# Mutating a minibinder against alpha-1 syntrophin

The starting design was a 92-residue minibinder that laid a strand along the PDZ domain of mouse alpha-1 syntrophin, with a helix alongside. Nothing was tested at the bench: all structures and binding effects here are model predictions.

Target sequence: GSLQRRRVTVRKADAGGLGISIKGGRENKMPILISKIFKGLAADQTEALFVGDAILSVNGEDLSSATHDEAVQALKKTGKEVVLEVKYMK

Starting binder: DEDEEVERLEVIVKDEDGEEVKVKARIKKSEKIKITLERGGEEIFELPARLLNPERGEFIGIEEDHDDEELDRIIAKAIKALARELRRRLRQ

Co-folded model of the target and the binder:
């Protein structure tokens, strides 16, 4: 339910971006899922993002029905601070 | 064309035992990246990725889950080192 949904702000390091891997997308009949969180990088440092979280939006841009490439393109537009809306799926 | 390799990076990090791990990245014109880690001449990890912002050394991994926790710490170190080198080499 909605108790799993969170808004997480990630501040990117000087290099390395968010420090995650993603998989899925509408063409795979899957949400955009965080598949890896690299230890010690920005996403890990939040202590609020986990493998199995679905990315529902990036800076307010809805990704709940995004293709894989649409998610990549949305992430390319982000600056130093990124607001992710996520929901744990597994 | 878009599968043409346009950049090749190599950095060295050390694992917890002090062994050298070579971190290689091959970047395509399409902005796809293949990252590999080698130790003792053997590939121990591979990460497909997409370049997001070359000026910031920013990329995002594209992978299925794996469960090799033994490698997690060296992988994190490798990703960090590669991101810094990518930013430095692309100079934007």
């Amino acid at each position: 339910g909605s108790l799993q949904r969170r808004r997480v702000t990630v501040r990117k390091a000087d290099a390395g971006g968010l420090g995650i891997s993603i998989k899925g997308g509408r063409e795979n009949k899957m949400p955009i899922l965080i598949s890896k969180i690299f230890k010690g990088l920005a996403a890990d440092q939040t202590e609020a993002l986990f493998v199995g979280d679905a990315i529902l939006s990036v800076n307010g841009e809805d990704l709940s029905s995004a293709t894989h490439d649409e998610a990549v393109q949305a992430l390319k537009k982000t600056g130093k601070e990124v607001v992710l809306e996520v929901k744990y799926m597994k | 064309d878009e599968d043409e390799e346009v950049e090749r990076l190599e950095v060295i990090v050390k694992d917890e035992d002090g062994e050298e791990v070579k971190v290689k990245a091959r970047i395509k014109k399409s902005e796809k990246i293949k990252i590999t880690l080698e130790r003792g001449g053997e590939e121990i990890f591979e990460l497909p990725a997409r370049l997001l912002n070359p000026e910031r050394g920013e990329f995002i991994g594209i992978e299925e889950d794996h469960d090799d926790e033994e490698l997690d710490r060296i992988i994190a170190k490798a990703i960090k080192a590669l991101a810094r080198e990518l930013r430095r080499r692309l100079r934007q």

Binder G61 paired its backbone with target I20 and I22, and binder I60 rested against their side chains. Binder E31, R50 and L52 faced the target helix bearing D69, V72, L75 and K76. Binder residues 56 to 58 met the target loop from K12 to G17, while the binder's helix lay across target F38 and L41. Each step changed one binder residue in the parent, the best design up to that point.

## The helix end and the contact with target K12

Step 1 was L90A, near the end of the binder's helix, where the leucine had no steady contact with the target. The variant was predicted to be the stronger binder and became the parent. Alanine made no steady contact either, so the interface did not explain the gain.

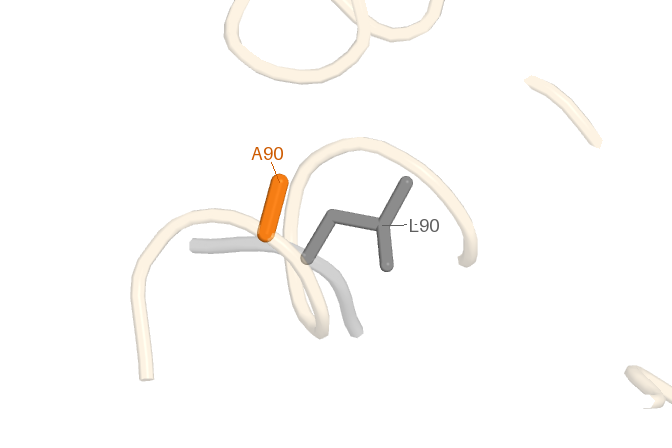
L90A, with no target residue near enough to draw; close-ups show the old side chain in gray, the new one in orange and target residues in blue. Throughout, dashed lines are the polar contacts of just the one model drawn; the discussion ignores those that don't recur across predictions.

Step 2 was E58K, on the binder's pairing strand. The glutamate had lain against target K12, G16 and G17 and formed a salt bridge with K12. In the model, the variant engaged the target far less strongly than the parent did. It could not be placed on the target with confidence, so its contacts were unknown. Putting a positive charge beside K12 probably turned attraction into repulsion.

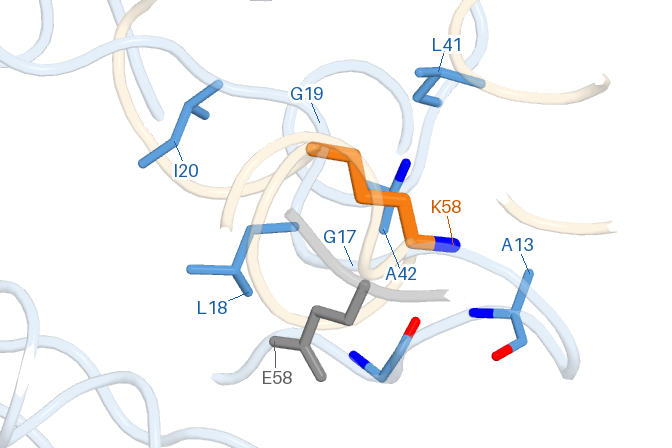
E58K laid onto the parent's pose, with target residues including R11, A13, G17, L18 and I20.

Step 3, E58N, replaced the same K12-bridging glutamate with a neutral amide. The binder was predicted to hold the target much more loosely than the parent. Asparagine only grazed target K12 and G17, and binder R56 and G57 lost their backbone hydrogen bonds to target G16. A polar group without a negative charge apparently could not stand in for the salt bridge.

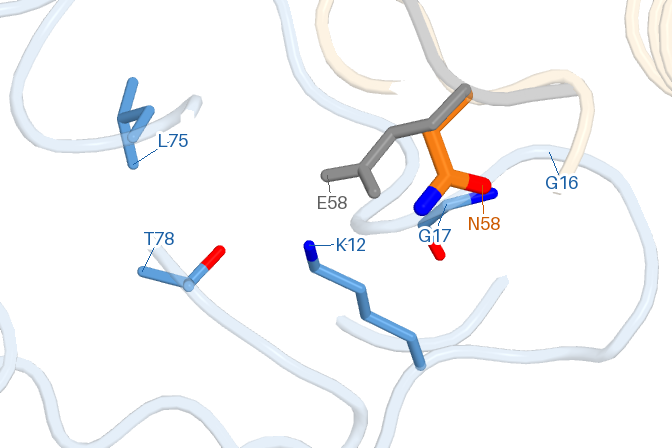
E58N with target K12, G16, G17, L75 and T78.

## The target's helix and the binder's helix

Step 4, E31D, shortened a binder strand residue that formed a salt bridge with target K76. Predicted binding remained comparable, and the parent was kept. Aspartate still reached K76, although binder R50 now sat close to that like-charged lysine. The ion pair seemed to tolerate a shorter acid.

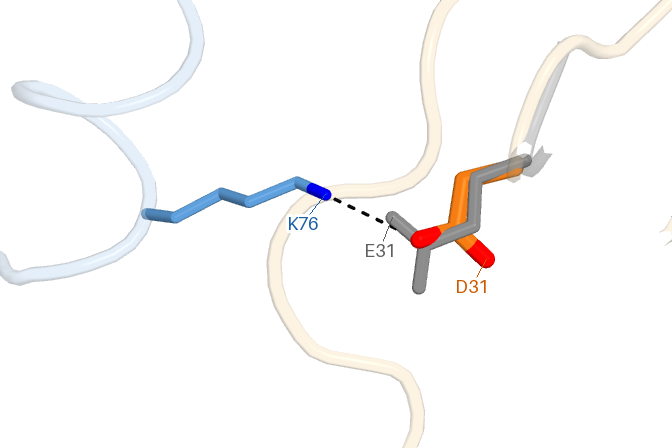
E31D with target K76.

Step 5 was L52Y, at a binder strand leucine nestled against target L75 and K76. The variant ended up binding far worse in the prediction. Tyrosine touched the same residues, and binder E63 gained contact with target K23. However, binder R56 and G57 lost their backbone bonds to target G16, and binder E58 lost touch with it. The site may have suited a compact, nonpolar side chain better than a bulky ring with a hydroxyl.

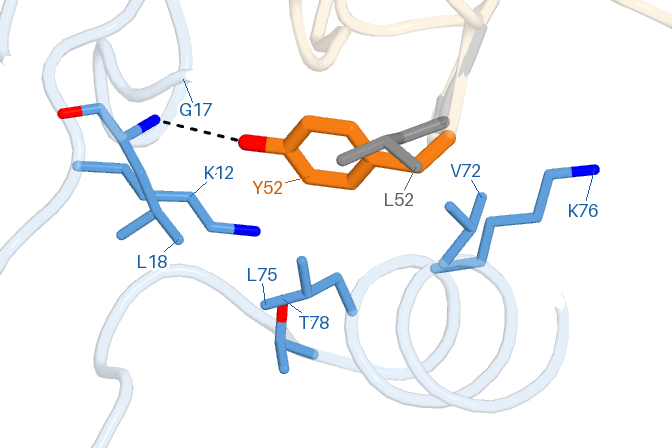
L52Y with target residues including V72, L75 and K76.

Step 6, I75G, removed a side chain on the binder's helix that had leaned on target F38. Modelled binding was preserved, and the parent stayed. Glycine made no steady contact, but binder L71 now met target K36 and F38, and binder A76 met target L41, which may have compensated. The G16 contacts lost in step 5 disappeared here too, so their loss alone was unlikely to explain that earlier drop.

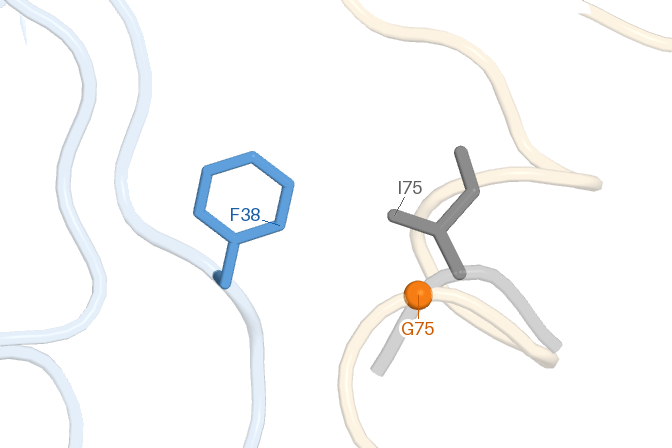
I75G with target F38.

Step 7 was A83G, further along the binder's helix, where the alanine had rested on target A15. The variant was predicted to be neither stronger nor weaker than the parent and was not carried forward. Glycine brushed target A15 and G16, while binder R56 lost its backbone bond to G16 and binder E58 its contact there. The methyl group apparently contributed little.

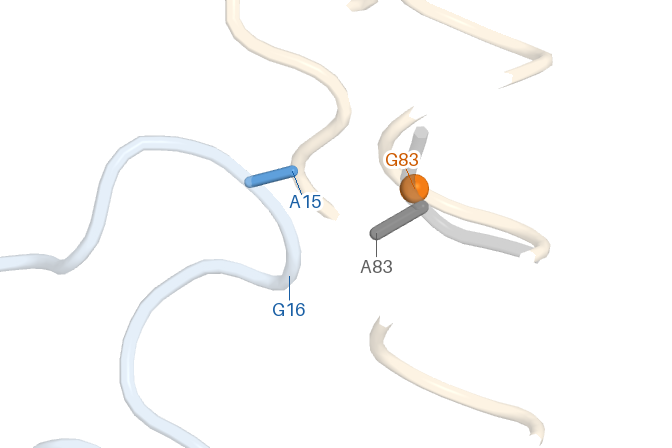
A83G with target A15 and G16.

## Around target K12, L75 and F38

Step 8, E58D, shortened the binder glutamate that touched target K12, G16 and G17. The variant was computed to engage the target about as strongly as the parent, which was retained. Aspartate gave up the glycine contacts but stayed against K12 and kept the salt bridge. Set beside the lysine and asparagine variants, this suggested that charge mattered more than reach.

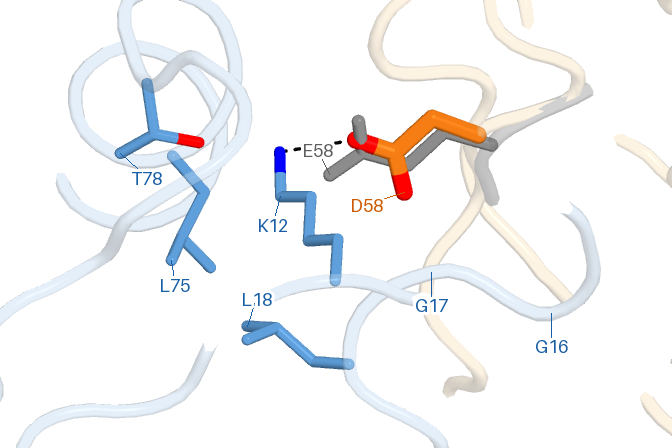
E58D with target residues including K12, G16 and G17.

Step 9, L52E, put an acid in place of the binder leucine that sat against target L75 and K76. The predicted hold on the target was far looser than the parent's. The model found no reliable bound arrangement. Although glutamate might in principle pair with K76, a charge was probably costly against nonpolar L75. Like the tyrosine result, this pointed to a need for a moderately sized hydrophobic residue.

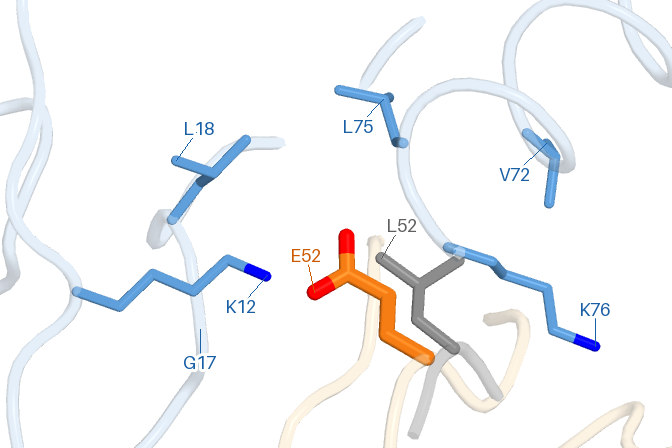
L52E with target residues including V72, L75 and K76.

Step 10, E58S, exchanged the binder's acidic partner for target K12 for a small hydroxyl side chain. Predicted binding deteriorated sharply. Serine made only glancing contact with target K12 and G17. Binder R56 no longer sat near K12 and lost its backbone bond to target G16, while binder H66 gained contact with target K36. As with asparagine, the missing negative charge was the likely cause.

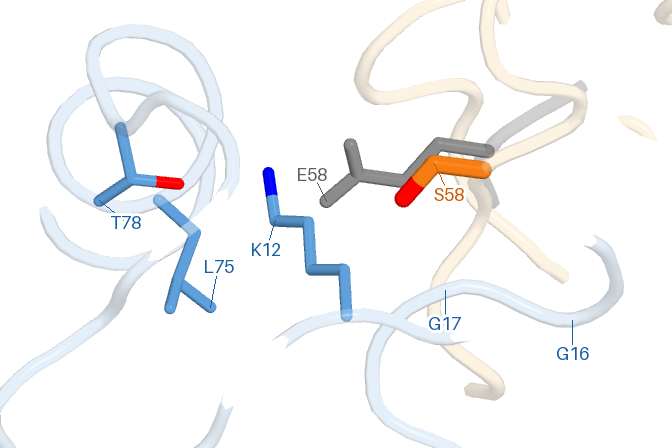
E58S with target K12, G16, G17, L75 and T78.

Step 11 was I79E, on the binder's helix, where the isoleucine had covered target F38 and L41. The binder ended up with far worse computed binding. Glutamate still lay against F38 but no longer met L41. A carboxylate on this greasy patch would probably give up water without gaining a charged partner, besides covering less hydrophobic surface.

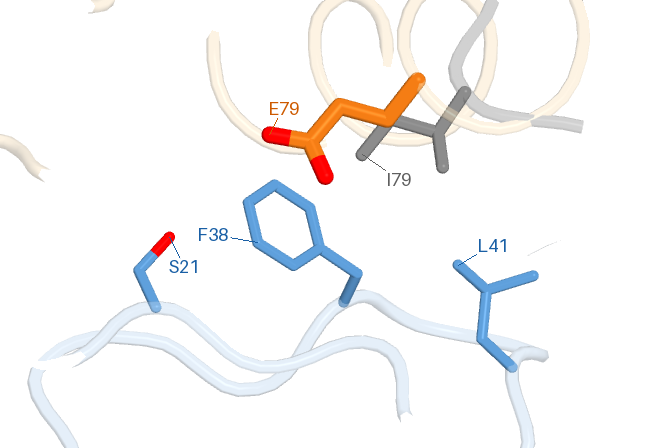
I79E with target S21, F38 and L41.

## The pairing strand, its loops and nearby target lysines

Step 12, R56V, changed the binder loop just before the pairing strand. The arginine had sat near the like charge of target K12 and made a backbone hydrogen bond with target G16. Modelled binding was impaired, so the parent stayed. Valine only skimmed target D14, A15 and G16, the backbone bond was gone, and binder E58 lost contact with G16. Any relief of charge repulsion seemed to be outweighed by a poorer fit between the loops.

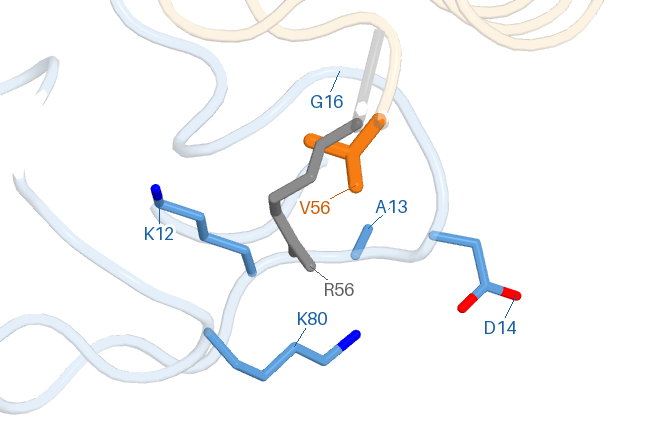
R56V with target K12, A13, D14, G16 and K80.

Step 13 was I62T, in the binder loop just after the pairing strand, where the isoleucine had pressed against target H68. The variant was predicted to be the stronger binder and became the new parent, carrying L90A with it. Threonine lightly touched target S21, I22 and H68. A smaller, more polar residue may have sat more comfortably beside the histidine, but these faint contacts did not establish a reason.

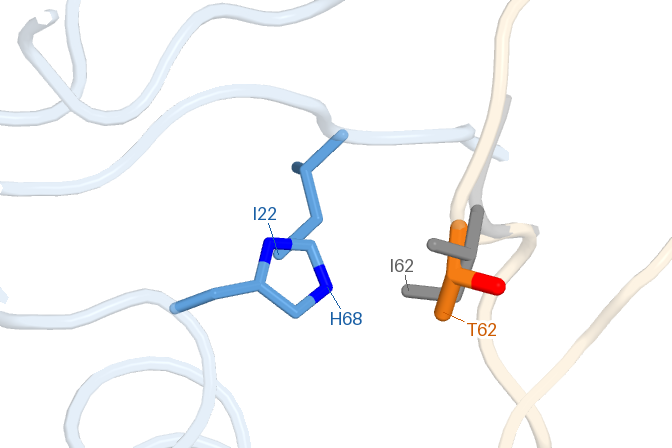
I62T with target I22 and H68.

Step 14 tried E58D on the new parent, whose glutamate still touched target K12, G16 and G17. The variant was predicted to engage the target as strongly as that parent and was not adopted. Aspartate again kept only the contact and salt bridge with K12, supporting the inference that either acid could serve.

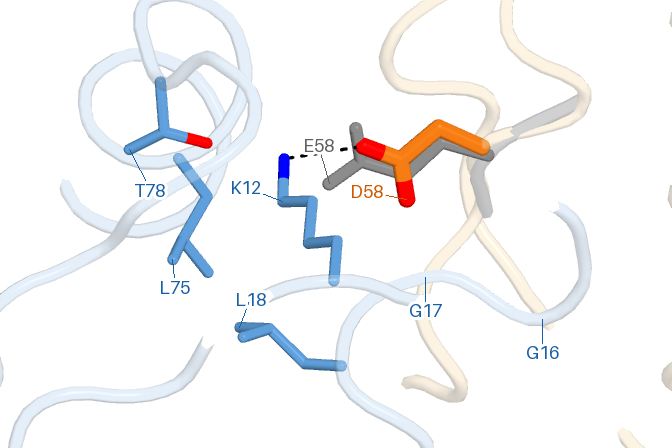
E58D in the I62T parent, with target residues including K12, G16 and G17.

Step 15, E64D, shortened a binder loop residue that formed a salt bridge with target K23. In the model, the binder held the target about as tightly as the parent, which remained in place. Aspartate kept the bridge and also lay against K23, while binder D72 lost its salt bridge with target K36. These changes may have offset each other, or both may have been minor.

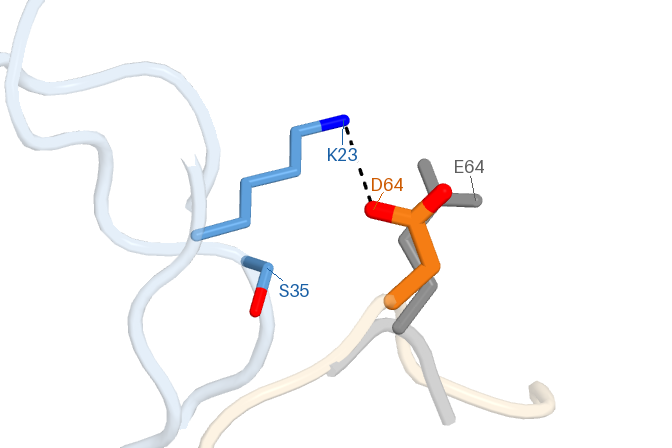
E64D with target K23 and S35.

Step 16 was G57V, at the start of the binder's pairing strand, where the glycine had only lightly touched target G16. Computed binding deteriorated greatly. Valine touched G16 just as lightly, and new contacts appeared between binder I60 and target L75, binder D65 and target S35, and binder D72 and target K36. The contacts did not explain the drop. Glycine can adopt backbone angles that branched valine cannot, and the binder may have needed that freedom here.

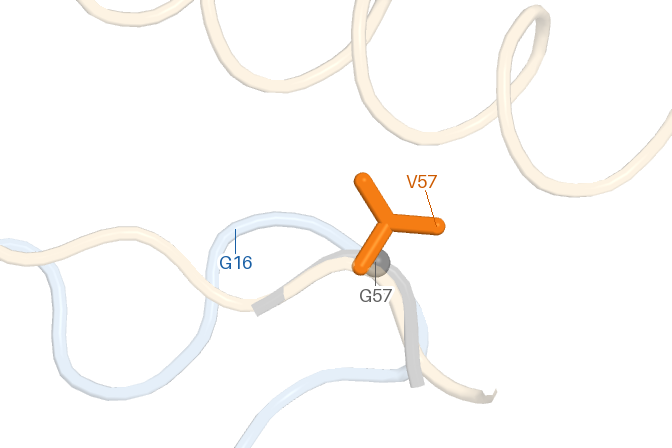
G57V with target G16.

Step 17 was R56Y. In this parent, the binder's arginine lay against target K12 despite their like charges, hydrogen-bonded to the backbone of target A13, and paired its own backbone with target G16. The variant ended up binding worse in the prediction and was set aside. Tyrosine, like valine, merely brushed target D14, A15 and G16. Neither replacement kept the hydrogen bonding, suggesting that a long, flexible, polar side chain fitted this loop better.

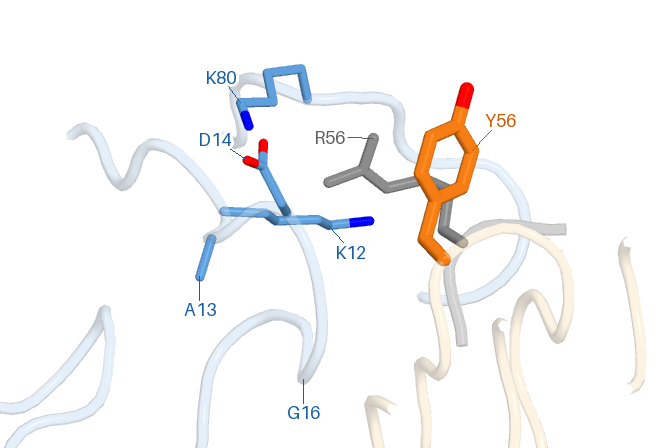
R56Y with target K12, A13, D14, G16 and K80.

Step 18, E31V, put a nonpolar residue in place of the binder glutamate that bridged to target K76. Predicted binding was severely impaired, and the parent was kept. Valine had no steady contact with the target. Since aspartate had been tolerated here, losing the ion pair was the likely reason.

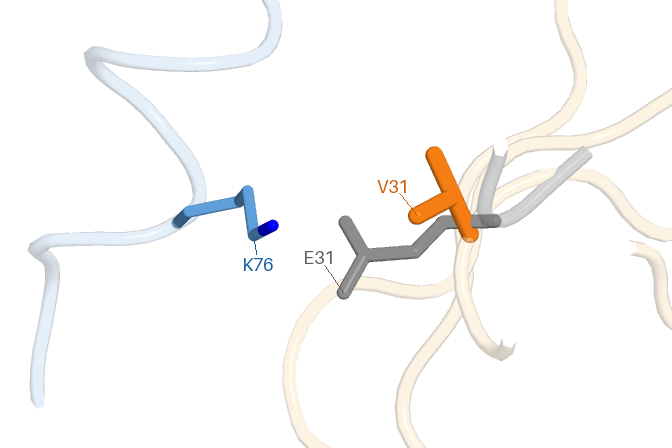
E31V with target K76.

## The resulting interface

The best design carried L90A and I62T. It had a confidently modelled interface and was predicted to bind far better than the starting design, although neither new side chain made a firm contact with the target.

Final binder: DEDEEVERLEVIVKDEDGEEVKVKARIKKSEKIKITLERGGEEIFELPARLLNPERGEFIGTEEDHDDEELDRIIAKAIKALARELRRRARQ

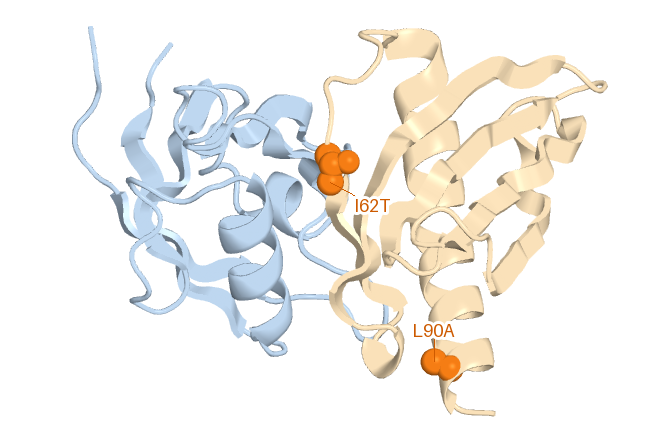
The whole final complex, with the target in pale blue, the binder in pale orange and the side chains that differ from the start as orange spheres.

The predictions favored a binder that met the target's lysines with acids, at position 58 for K12 and position 31 for K76. Glutamate and aspartate both served, whereas every non-acidic replacement tried was costly. Either acid also suited binder position 64, facing target K23. Between the charged sites, the model favored aliphatic side chains: binder L52 against target L75 and K76, and binder I79 across target F38 and L41. The strand pairing through binder G61, with I60 against target I20 and I22, persisted in the final design but was never mutated.

Around the pairing strand, the predictions favored arginine at binder position 56, glycine at 57 and threonine over isoleucine at 62. On the binder's helix, alanine was preferred to leucine at 90, and positions 75 and 83 each tolerated glycine. The changes to avoid, by these predictions, were removing the negative charge at 31 or 58, putting an acid at 52 or 79, an aromatic ring at 52 or 56, or valine at 56 or 57.